A binder to the HicB-like antitoxin, a bacterial protein from a toxin-antitoxin system, had to deal with a chemically mixed site, where aromatic and aliphatic side chains lay among charged and polar ones. Covering the greasy parts meant also accommodating neighbours that would rather stay in water. Every structure here was a model, and every effect on binding was a prediction made by evaluating the modelled interface, with nothing measured.

The target sequence was: MAKVKPQFTAVFEKSTKWYIGWVEEIPGVNTQGKTLTEAKKNLKEALAMVLESNREQAHRSHRGQHLIRTLITPATL

The starting antibody Fv, numbered sequentially along each chain, was: VH: EVQLVESGGGLVQPGGSLRLSCAASGFDLEFNNMHWVRQAPGKGLEWVAATFPPRRWKTYADSVKGRFTISADTSKNTAYLQMNSLRAEDTAVYYCARSGYSAKRLSFYWGQGTLVTVSS VL: DIQMTQSPSSLSASVGDRVTITCRASQSIYNLLAWYQQKPGKAPKLLIYSATRLQSGVPSRFSGSRSGTDFTLTISSLQPEDFATYYCQQLYKNFTFGQGTKVEIK

Modelled complex:
């Protein structure tokens, strides 16, 4: 994994008792959690899985950390 | 467990309309991307539309923009495809599908499809 | 829209052959690529998700790899039940499919 990581924008919205989160630049990457902290953690994990390279799969089981810069706003239509 | 059941297909004349339904069970539609994918006889798969219900985000293939509308009713756990101004080239089996990036893995599950025939 | 260029469109192979199918994305899609198997009259079946991850219940002879925007599905030793049509799909944006590869018995 490269050490310099691209930045992505996380967006969260509370729906009843859940936080729903997604990555604005990659609409298919989304998650949920009971707290904002849990949703952020889950979204970072989902994004890491999307960014994982084949090389690391072949040679190790070490999962890299991906830093997500978050602009948190209520979701709009 | 996870099931998607399509309905509403049939024979329709060019210029007509149909509404397809996709009843989901075993998961909450609210937390998943929902898709319609079609396959014309003897042809490949063509993605048609997607929605993520809480965001009310919707996206369409160019071939159906302005004619088709995807929607979802999370209280009924059902997605819909309203198809207007139908053309012969819209003849296909229409599949409903779900996808999502839950924390551990991408999950993609297909229905069995419903046939739409657009013919004079 | 992101275009997925899949090749070959068809191939003939014998049981036991190593089969390789490729898809090229018109832009970066990260690992957001899935591979499907489809048999006549059936819905597609997921084989590989996130470019390289084997779906539960899929035989280990199937594998996926990525190099940049080039993605490969490999069947290490073709079995009789593997004669089917295979599709890639990007799940980054507008979820487009490759054109399909029909794998036929030689």
């Amino acid at each position: 994994m490269a050490k310099v990581k691209p930045q992505f924008t996380a967006v969260f919205e509370k729906s009843t008792k859940w936080y729903i989160g997604w990555v604005e630049e990659i609409p298919g990457v989304n998650t949920q959690g009971k707290t904002l902290t849990e949703a952020k953690k889950n979204l970072k994990e989902a994004l890491a899985m999307v960014l994982e390279s084949n090389r690391e799969q072949a040679h190790r089981s070490h999962r890299g950390q991906h830093l997500i810069r978050t602009l948190i706003t209520p979701a709009t239509l | 467990e996870v099931q998607l059941v399509e309905s509403g297909g049939g024979l329709v004349q060019p210029g007509g309309s149909l509404r397809l339904s996709c009843a989901a069970s075993g998961f909450d539609l609210e937390f998943n991307n929902m898709h319609w994918v079609r396959q014309a006889p003897g042809k490949g798969l063509e993605w048609v539309a997607a929605t993520f219900p809480p965001r009310r985000w919707k996206t369409y293939a160019d071939s159906v923009k302005g004619r088709f509308t995807i929607s979802a009713d999370t209280s009924k756990n059902t997605a819909y495809l309203q198809m207007n101004s139908l053309r012969a080239e819209d003849t296909a089996v229409y599949y409903c599908a779900r996808s999502g990036y839950s924390a551990k893995r991408l999950s993609f599950y297909w229905g069995q499809g419903t046939l739409v025939t657009v013919s004079s | 829209d992101i275009q997925m260029t899949q090749s070959p469109s068809s191939l003939s192979a014998s049981v036991g052959d190593r089969v390789t199918i490729t898809c090229r994305a018109s832009q970066s899609i990260y690992n957001l690529l899935a591979w499907y198997q489809q048999k006549p009259g059936k819905a597609p079946k997921l084989l590989i998700y996130s470019a390289t991850r084997l779906q539960s219940g899929v035989p280990s002879r199937f594998s996926g790899s990525r190099s940049g925007t080039d993605f490969t599905l490999t069947i290490s030793s073709l079995q009789p039940e593997d004669f089917a049509t295979y599709y890639c799909q990007q799940l980054y944006k507008n979820f487009t499919f490759g054109q399909g590869t029909k794998v036929e018995i030689k």

This starting design, the first lead, had no reliable pose on the target. Light-chain N31Y, in CDR-L1, was expected to leave the strength of the complex about unchanged. The tyrosine did settle against target V50, L51, E52 and S53, with a backbone-to-backbone hydrogen bond to V50, but this brought no clear advantage and the substitution was not kept.

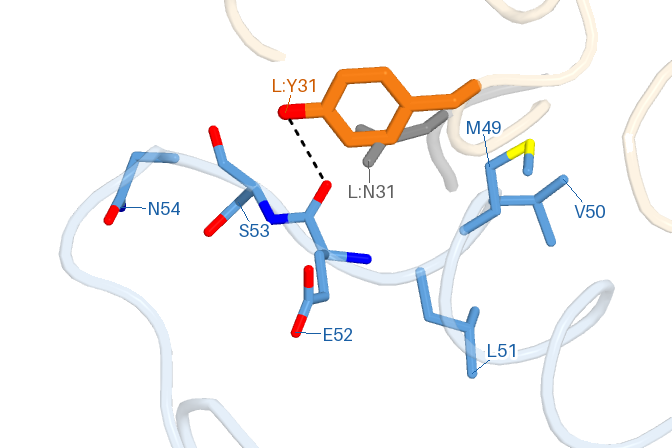
Light-chain N31Y is shown near target V50, L51 and E52, with the old side chain gray, the new one orange and target residues blue. Here and below, any dashes link polar atoms that lie close in one sampled model; only those that persist from model to model count as bonds in the text.

Predicted binding for heavy-chain K104V, in CDR-H3, seemed weaker than for the current lead. A long, charged side chain had become a short, branched one, but neither model was settled enough to explain the loss.

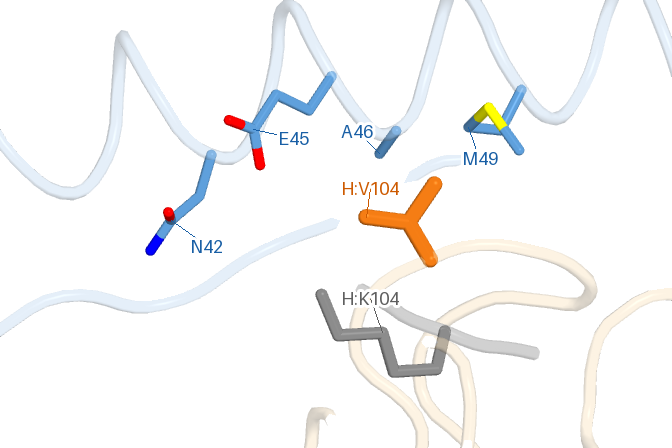
Heavy-chain K104V is shown near target E45, A46 and M49.

After heavy-chain R105W in CDR-H3 together with light-chain Y92Q in CDR-L3, computed binding was tentatively reduced. The pose remained uncertain, and the cost could not be assigned to either substitution.

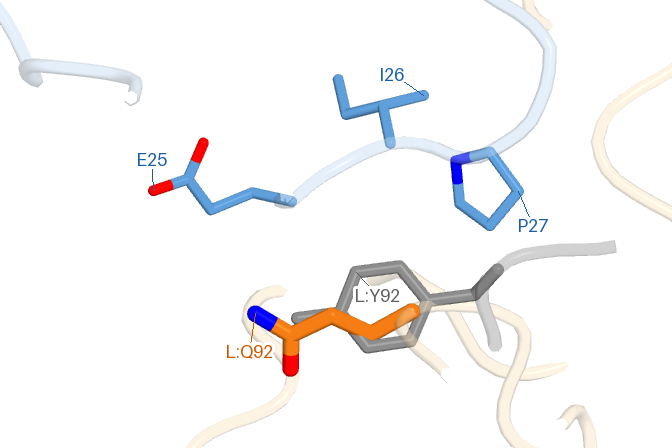
Light-chain Y92Q is shown near target E25, I26 and P27.

Light-chain N31A was expected to make little difference, and the lead stayed. There were no dependable contacts to read, but the amide appeared dispensable at this stage.

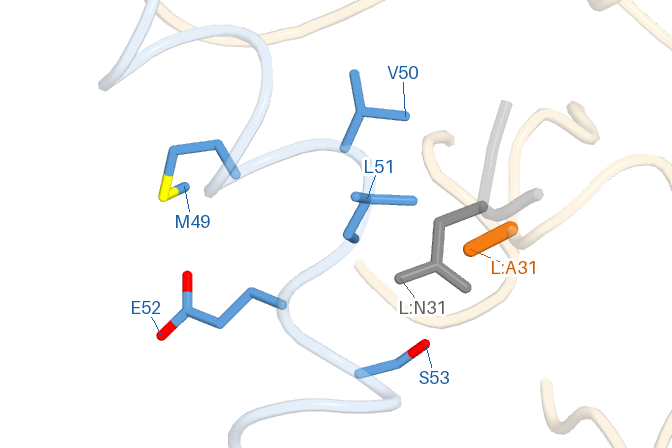
Light-chain N31A is shown near target M49, V50 and E52.

The light-chain Y30N mutant, also in CDR-L1, seemed to bind less well in the prediction. Losing the ring's broad packing surface may have mattered, though no trustworthy pose supported that reading.

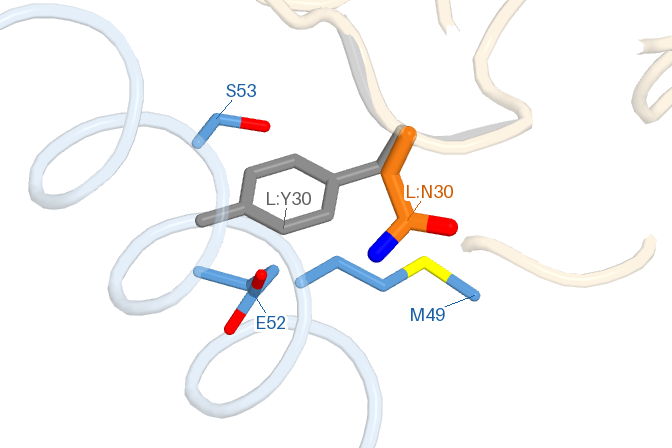
Light-chain Y30N is shown near target M49, E52 and S53, with the old binder laid onto the new pose.

With light-chain N31R and the CDR-L2 substitution R53S combined, modelled binding tentatively fell. The pair moved a positive charge from one loop to another, and without a settled pose their effects could not be interpreted.

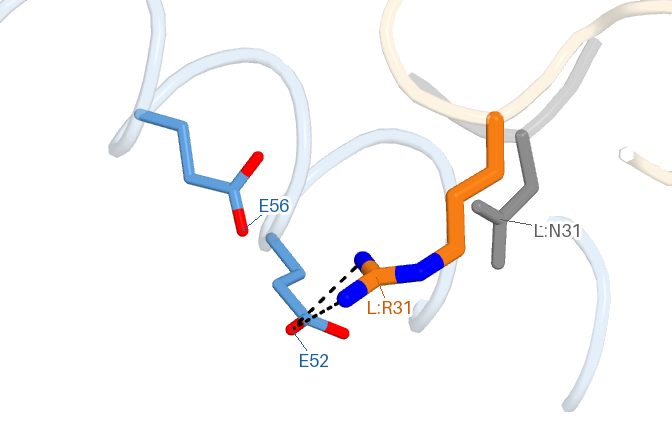
Light-chain N31R is shown near target E52 and E56, with the old binder laid onto the new pose.

Heavy-chain P54W, in CDR-H2, was expected to strengthen the complex, and it became the current lead. The antibody now had a well-defined pose, with the tryptophan hydrogen-bonded to target E13 and packed against E13, S15 and I20. An indole offers both a broad nonpolar face and an NH donor, which plausibly suited strands carrying an isoleucine near a glutamate.

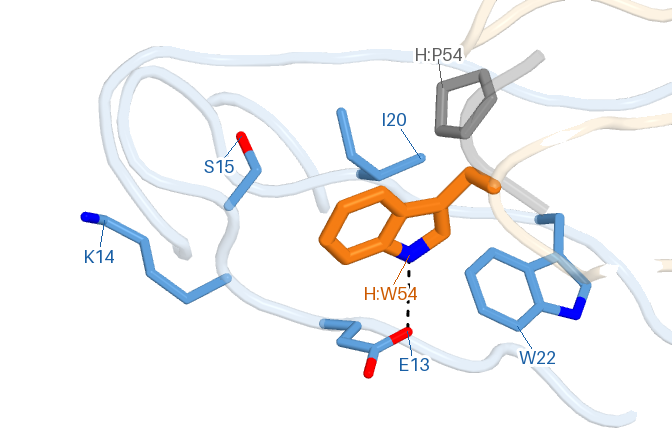
Heavy-chain P54W is shown with target E13, S15, I20 and W22.

Next door, heavy-chain R55Q gave predicted binding far below that of the current lead. The arginine had lain against target W22, and with glutamine the pose became unreliable. A cation can interact favorably with an aromatic ring in a way that a shorter, neutral amide cannot match.

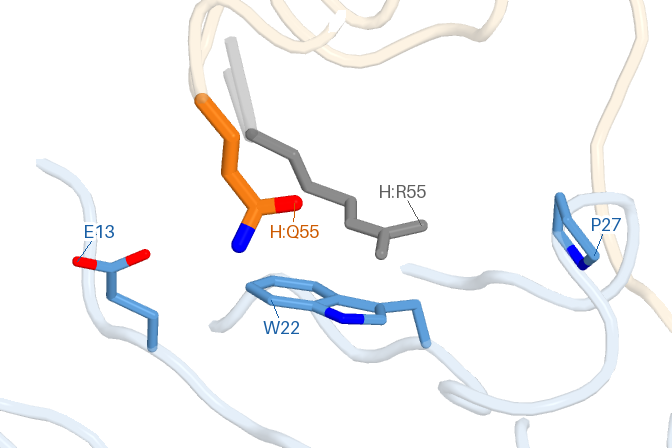
Heavy-chain R55Q is shown near target E13, W22 and P27, with the mutant laid onto the earlier design's pose.

After heavy-chain D28E and F31I, both in CDR-H1, computed binding tentatively improved, and both were carried forward. The aspartate had formed a salt bridge with target K17, whereas the glutamate only grazed K17 and W18. The isoleucine kept the phenylalanine's packing on target W18 and I20 but exchanged S15 for Q32, and light-chain F95 came to rest on target P27. A better fit may have outweighed the lost salt bridge, but neither substitution was tested alone.

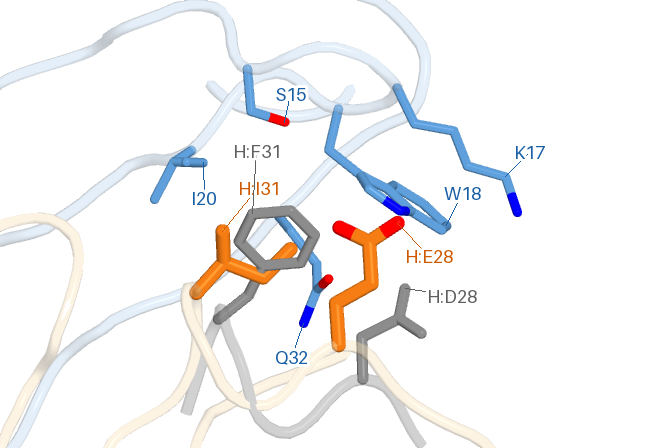
Heavy-chain F31I and D28E are shown with target K17, W18, I20 and Q32.

Heavy-chain F52Y in CDR-H2, paired with the light-chain framework substitution Y49M, was expected to weaken the complex greatly. Heavy-chain F52 had packed on target I20 and N30, while light-chain Y49 had only brushed target M49. The mutant had no dependable pose.

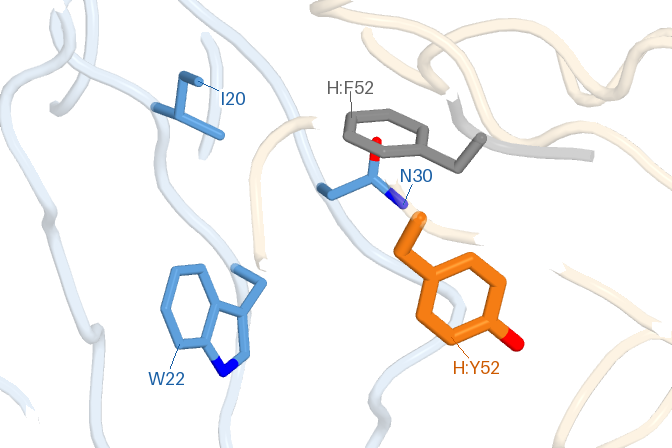
Heavy-chain F52Y is shown near target I20, W22 and N30.

Predicted binding for heavy-chain F52Y with light-chain Y49F also seemed far weaker, and the pose was again lost. Suspicion fell on the shared F52Y, whose hydroxyl may not have fitted against the target's strands. Both mutants also removed the light-chain tyrosine, however, so the cause remained open.

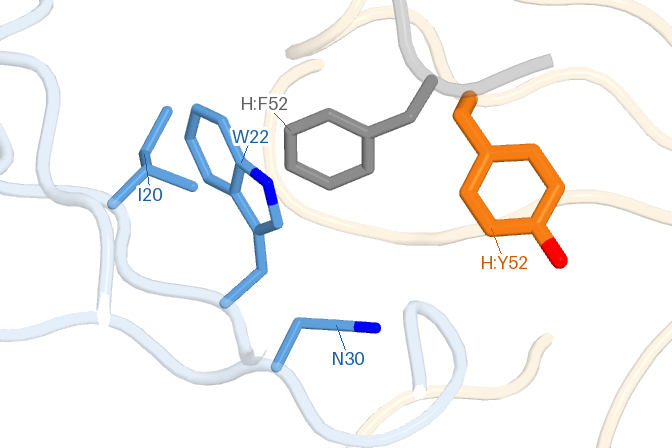
Heavy-chain F52Y from this pairing is shown near target I20, W22 and N30.

Following heavy-chain N33L, in CDR-H1, modelled binding tentatively rose, giving a new lead. The asparagine had hydrogen-bonded to target N30 and the backbone of P27, while the leucine made only glancing contact with P27, G28 and N30. New hydrogen bonds appeared elsewhere, from the heavy-chain I31 backbone and N32 to target Q32, and from light-chain N31 to the target E52 backbone. The benefit probably came from this reseating of the interface.

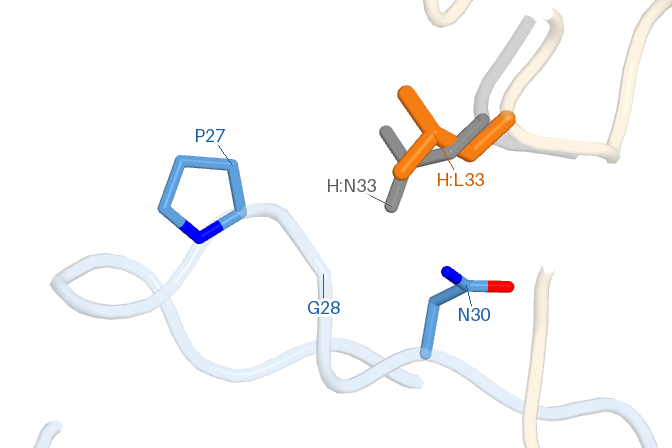
Heavy-chain N33L is shown with target P27, G28 and N30.

Heavy-chain R55M was expected to weaken the complex severely. Methionine still packed on target W22, so simple contact with that ring appeared insufficient. Farther away, light-chain T52 lost a hydrogen bond to target R60, light-chain R53 moved away from that like charge, and light-chain F95 left target G28.

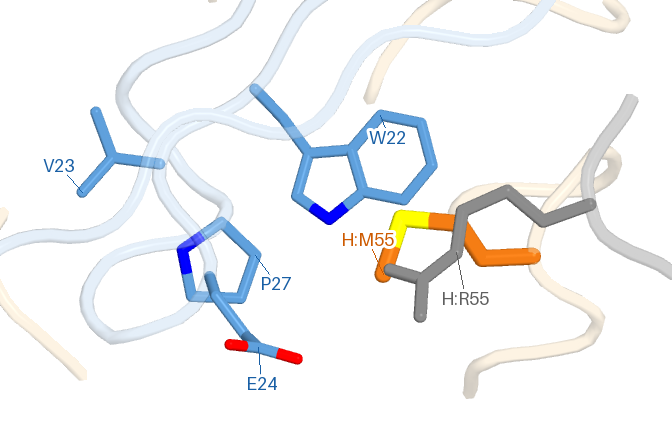
Heavy-chain R55M is shown with target W22, E24 and P27.

Computed binding for light-chain N31Q seemed level with the current lead, which was retained. The asparagine had hydrogen-bonded to target Q57 and the backbones of M49, V50 and E52. Glutamine kept only the backbone-to-backbone bond with V50, while packing on V50 and E52. Light-chain S50 gained contact with target M49, and light-chain T52 and R53 drew away from target R60. A bond made by the main chain could help explain why several side chains were tolerated here.

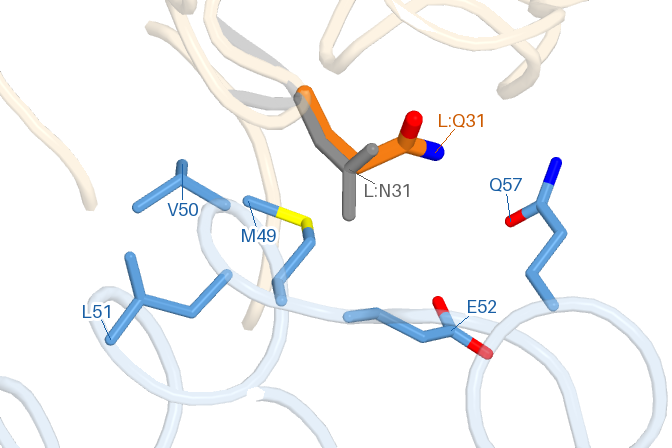
Light-chain N31Q is shown with target M49, V50, E52 and Q57.

After light-chain R53H, predicted binding was tentatively unchanged, and the lead stood. Histidine kept the packing on target M49 but gave up a salt bridge with E52 and contact with R60, which also lost its hydrogen bond to light-chain T52. Relief of the repulsion between the two arginines may have offset those losses.

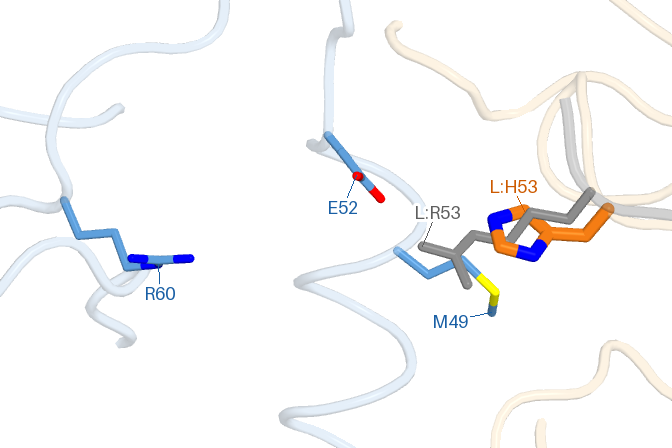
Light-chain R53H is shown with target M49, E52 and R60.

The reversion heavy-chain W54P was expected to weaken the complex sharply. Tryptophan had bonded to target E13 and covered S15, I20 and W22, whereas proline scarcely reached E13. Both hydrogen bonds to target Q32 disappeared, as did the packing of light-chain Y30 on target V50. New contacts, including a salt bridge from heavy-chain E28 to target K17, did not compensate, which suggested that the indole anchored the wider interface.

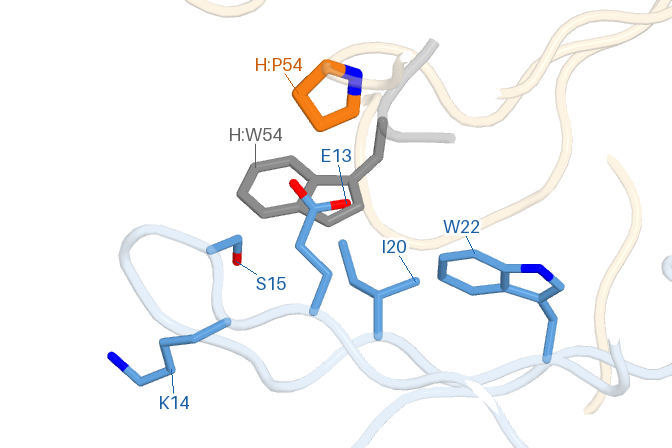
Heavy-chain W54P is shown with target E13, S15, I20 and W22.

Predicted binding for heavy-chain G100I, in CDR-H3, seemed stronger than for the current lead, and the substitution was kept. Glycine had hardly met target N30, but isoleucine lay along N30, T31 and Q32, and light-chain S50 gained packing on target M49. The branched side chain probably filled empty space over this strand, since even polar residues offer carbon surface to pack against.

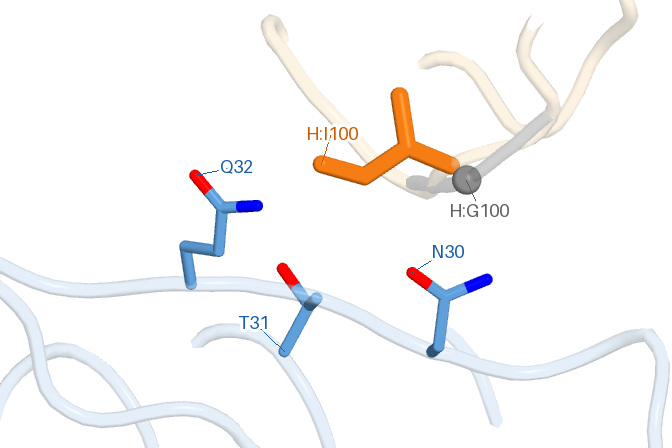
Heavy-chain G100I is shown with target N30, T31 and Q32.

After heavy-chain R55I, computed binding tentatively dropped, and by a large margin. In this lead the arginine both packed on target W22 and formed a salt bridge with E24, and isoleucine preserved only the packing. Glutamine, methionine and isoleucine had all fared badly, pointing to a need for arginine's charge and reach.

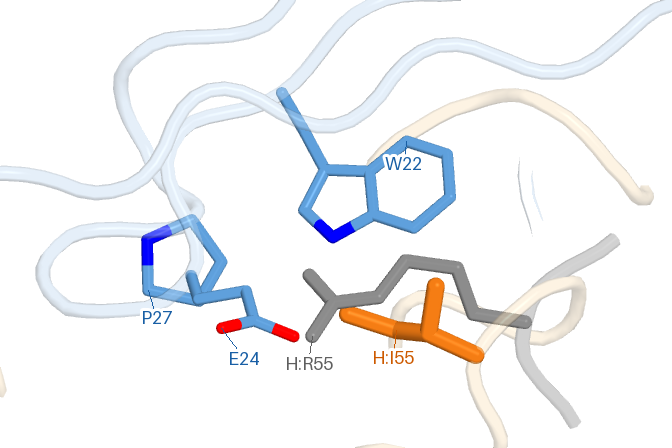
Heavy-chain R55I is shown with target W22, E24 and P27.

The best design carried heavy-chain D28E, F31I, N33L, P54W and G100I, with the light chain unchanged. It had a confidently modelled interface and was predicted to bind far better than the start.

Its sequence was: VH: EVQLVESGGGLVQPGGSLRLSCAASGFELEINLMHWVRQAPGKGLEWVAATFPWRRWKTYADSVKGRFTISADTSKNTAYLQMNSLRAEDTAVYYCARSIYSAKRLSFYWGQGTLVTVSS VL: DIQMTQSPSSLSASVGDRVTITCRASQSIYNLLAWYQQKPGKAPKLLIYSATRLQSGVPSRFSGSRSGTDFTLTISSLQPEDFATYYCQQLYKNFTFGQGTKVEIK

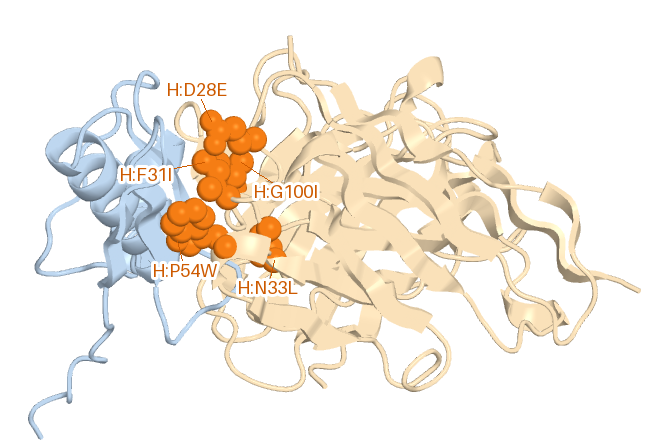
The whole final complex is shown with the target pale blue, the binder pale orange and the side chains that differ from the start as orange spheres.

The predictions favored a heavy chain seated on the target's strands, with tryptophan at heavy-chain 54 covering I20 and W22 and bonding to E13, and arginine at 55 engaging W22 and E24. Aliphatic side chains suited heavy-chain 100, over target N30 to Q32, and heavy-chain 33, beside target G28. Isoleucine at heavy-chain 31, on target W18 and I20, was supported only together with E28.

Around this core, heavy-chain Y101 hydrogen-bonded through its backbone to the target strand and packed on the helix at A46 and M49, while heavy-chain K104 lay against target E45. Light-chain Y30, L32, Y92 and F95 covered nonpolar target residues, including F8, I26, P27, V50 and L51. Light-chain 31 tolerated several single substitutions and light-chain 53 accepted histidine, with no predicted gain. The models argued against proline at heavy-chain 54, neutral residues at 55, valine at 104 and asparagine at light-chain 30, and, less conclusively, against tyrosine at heavy-chain 52.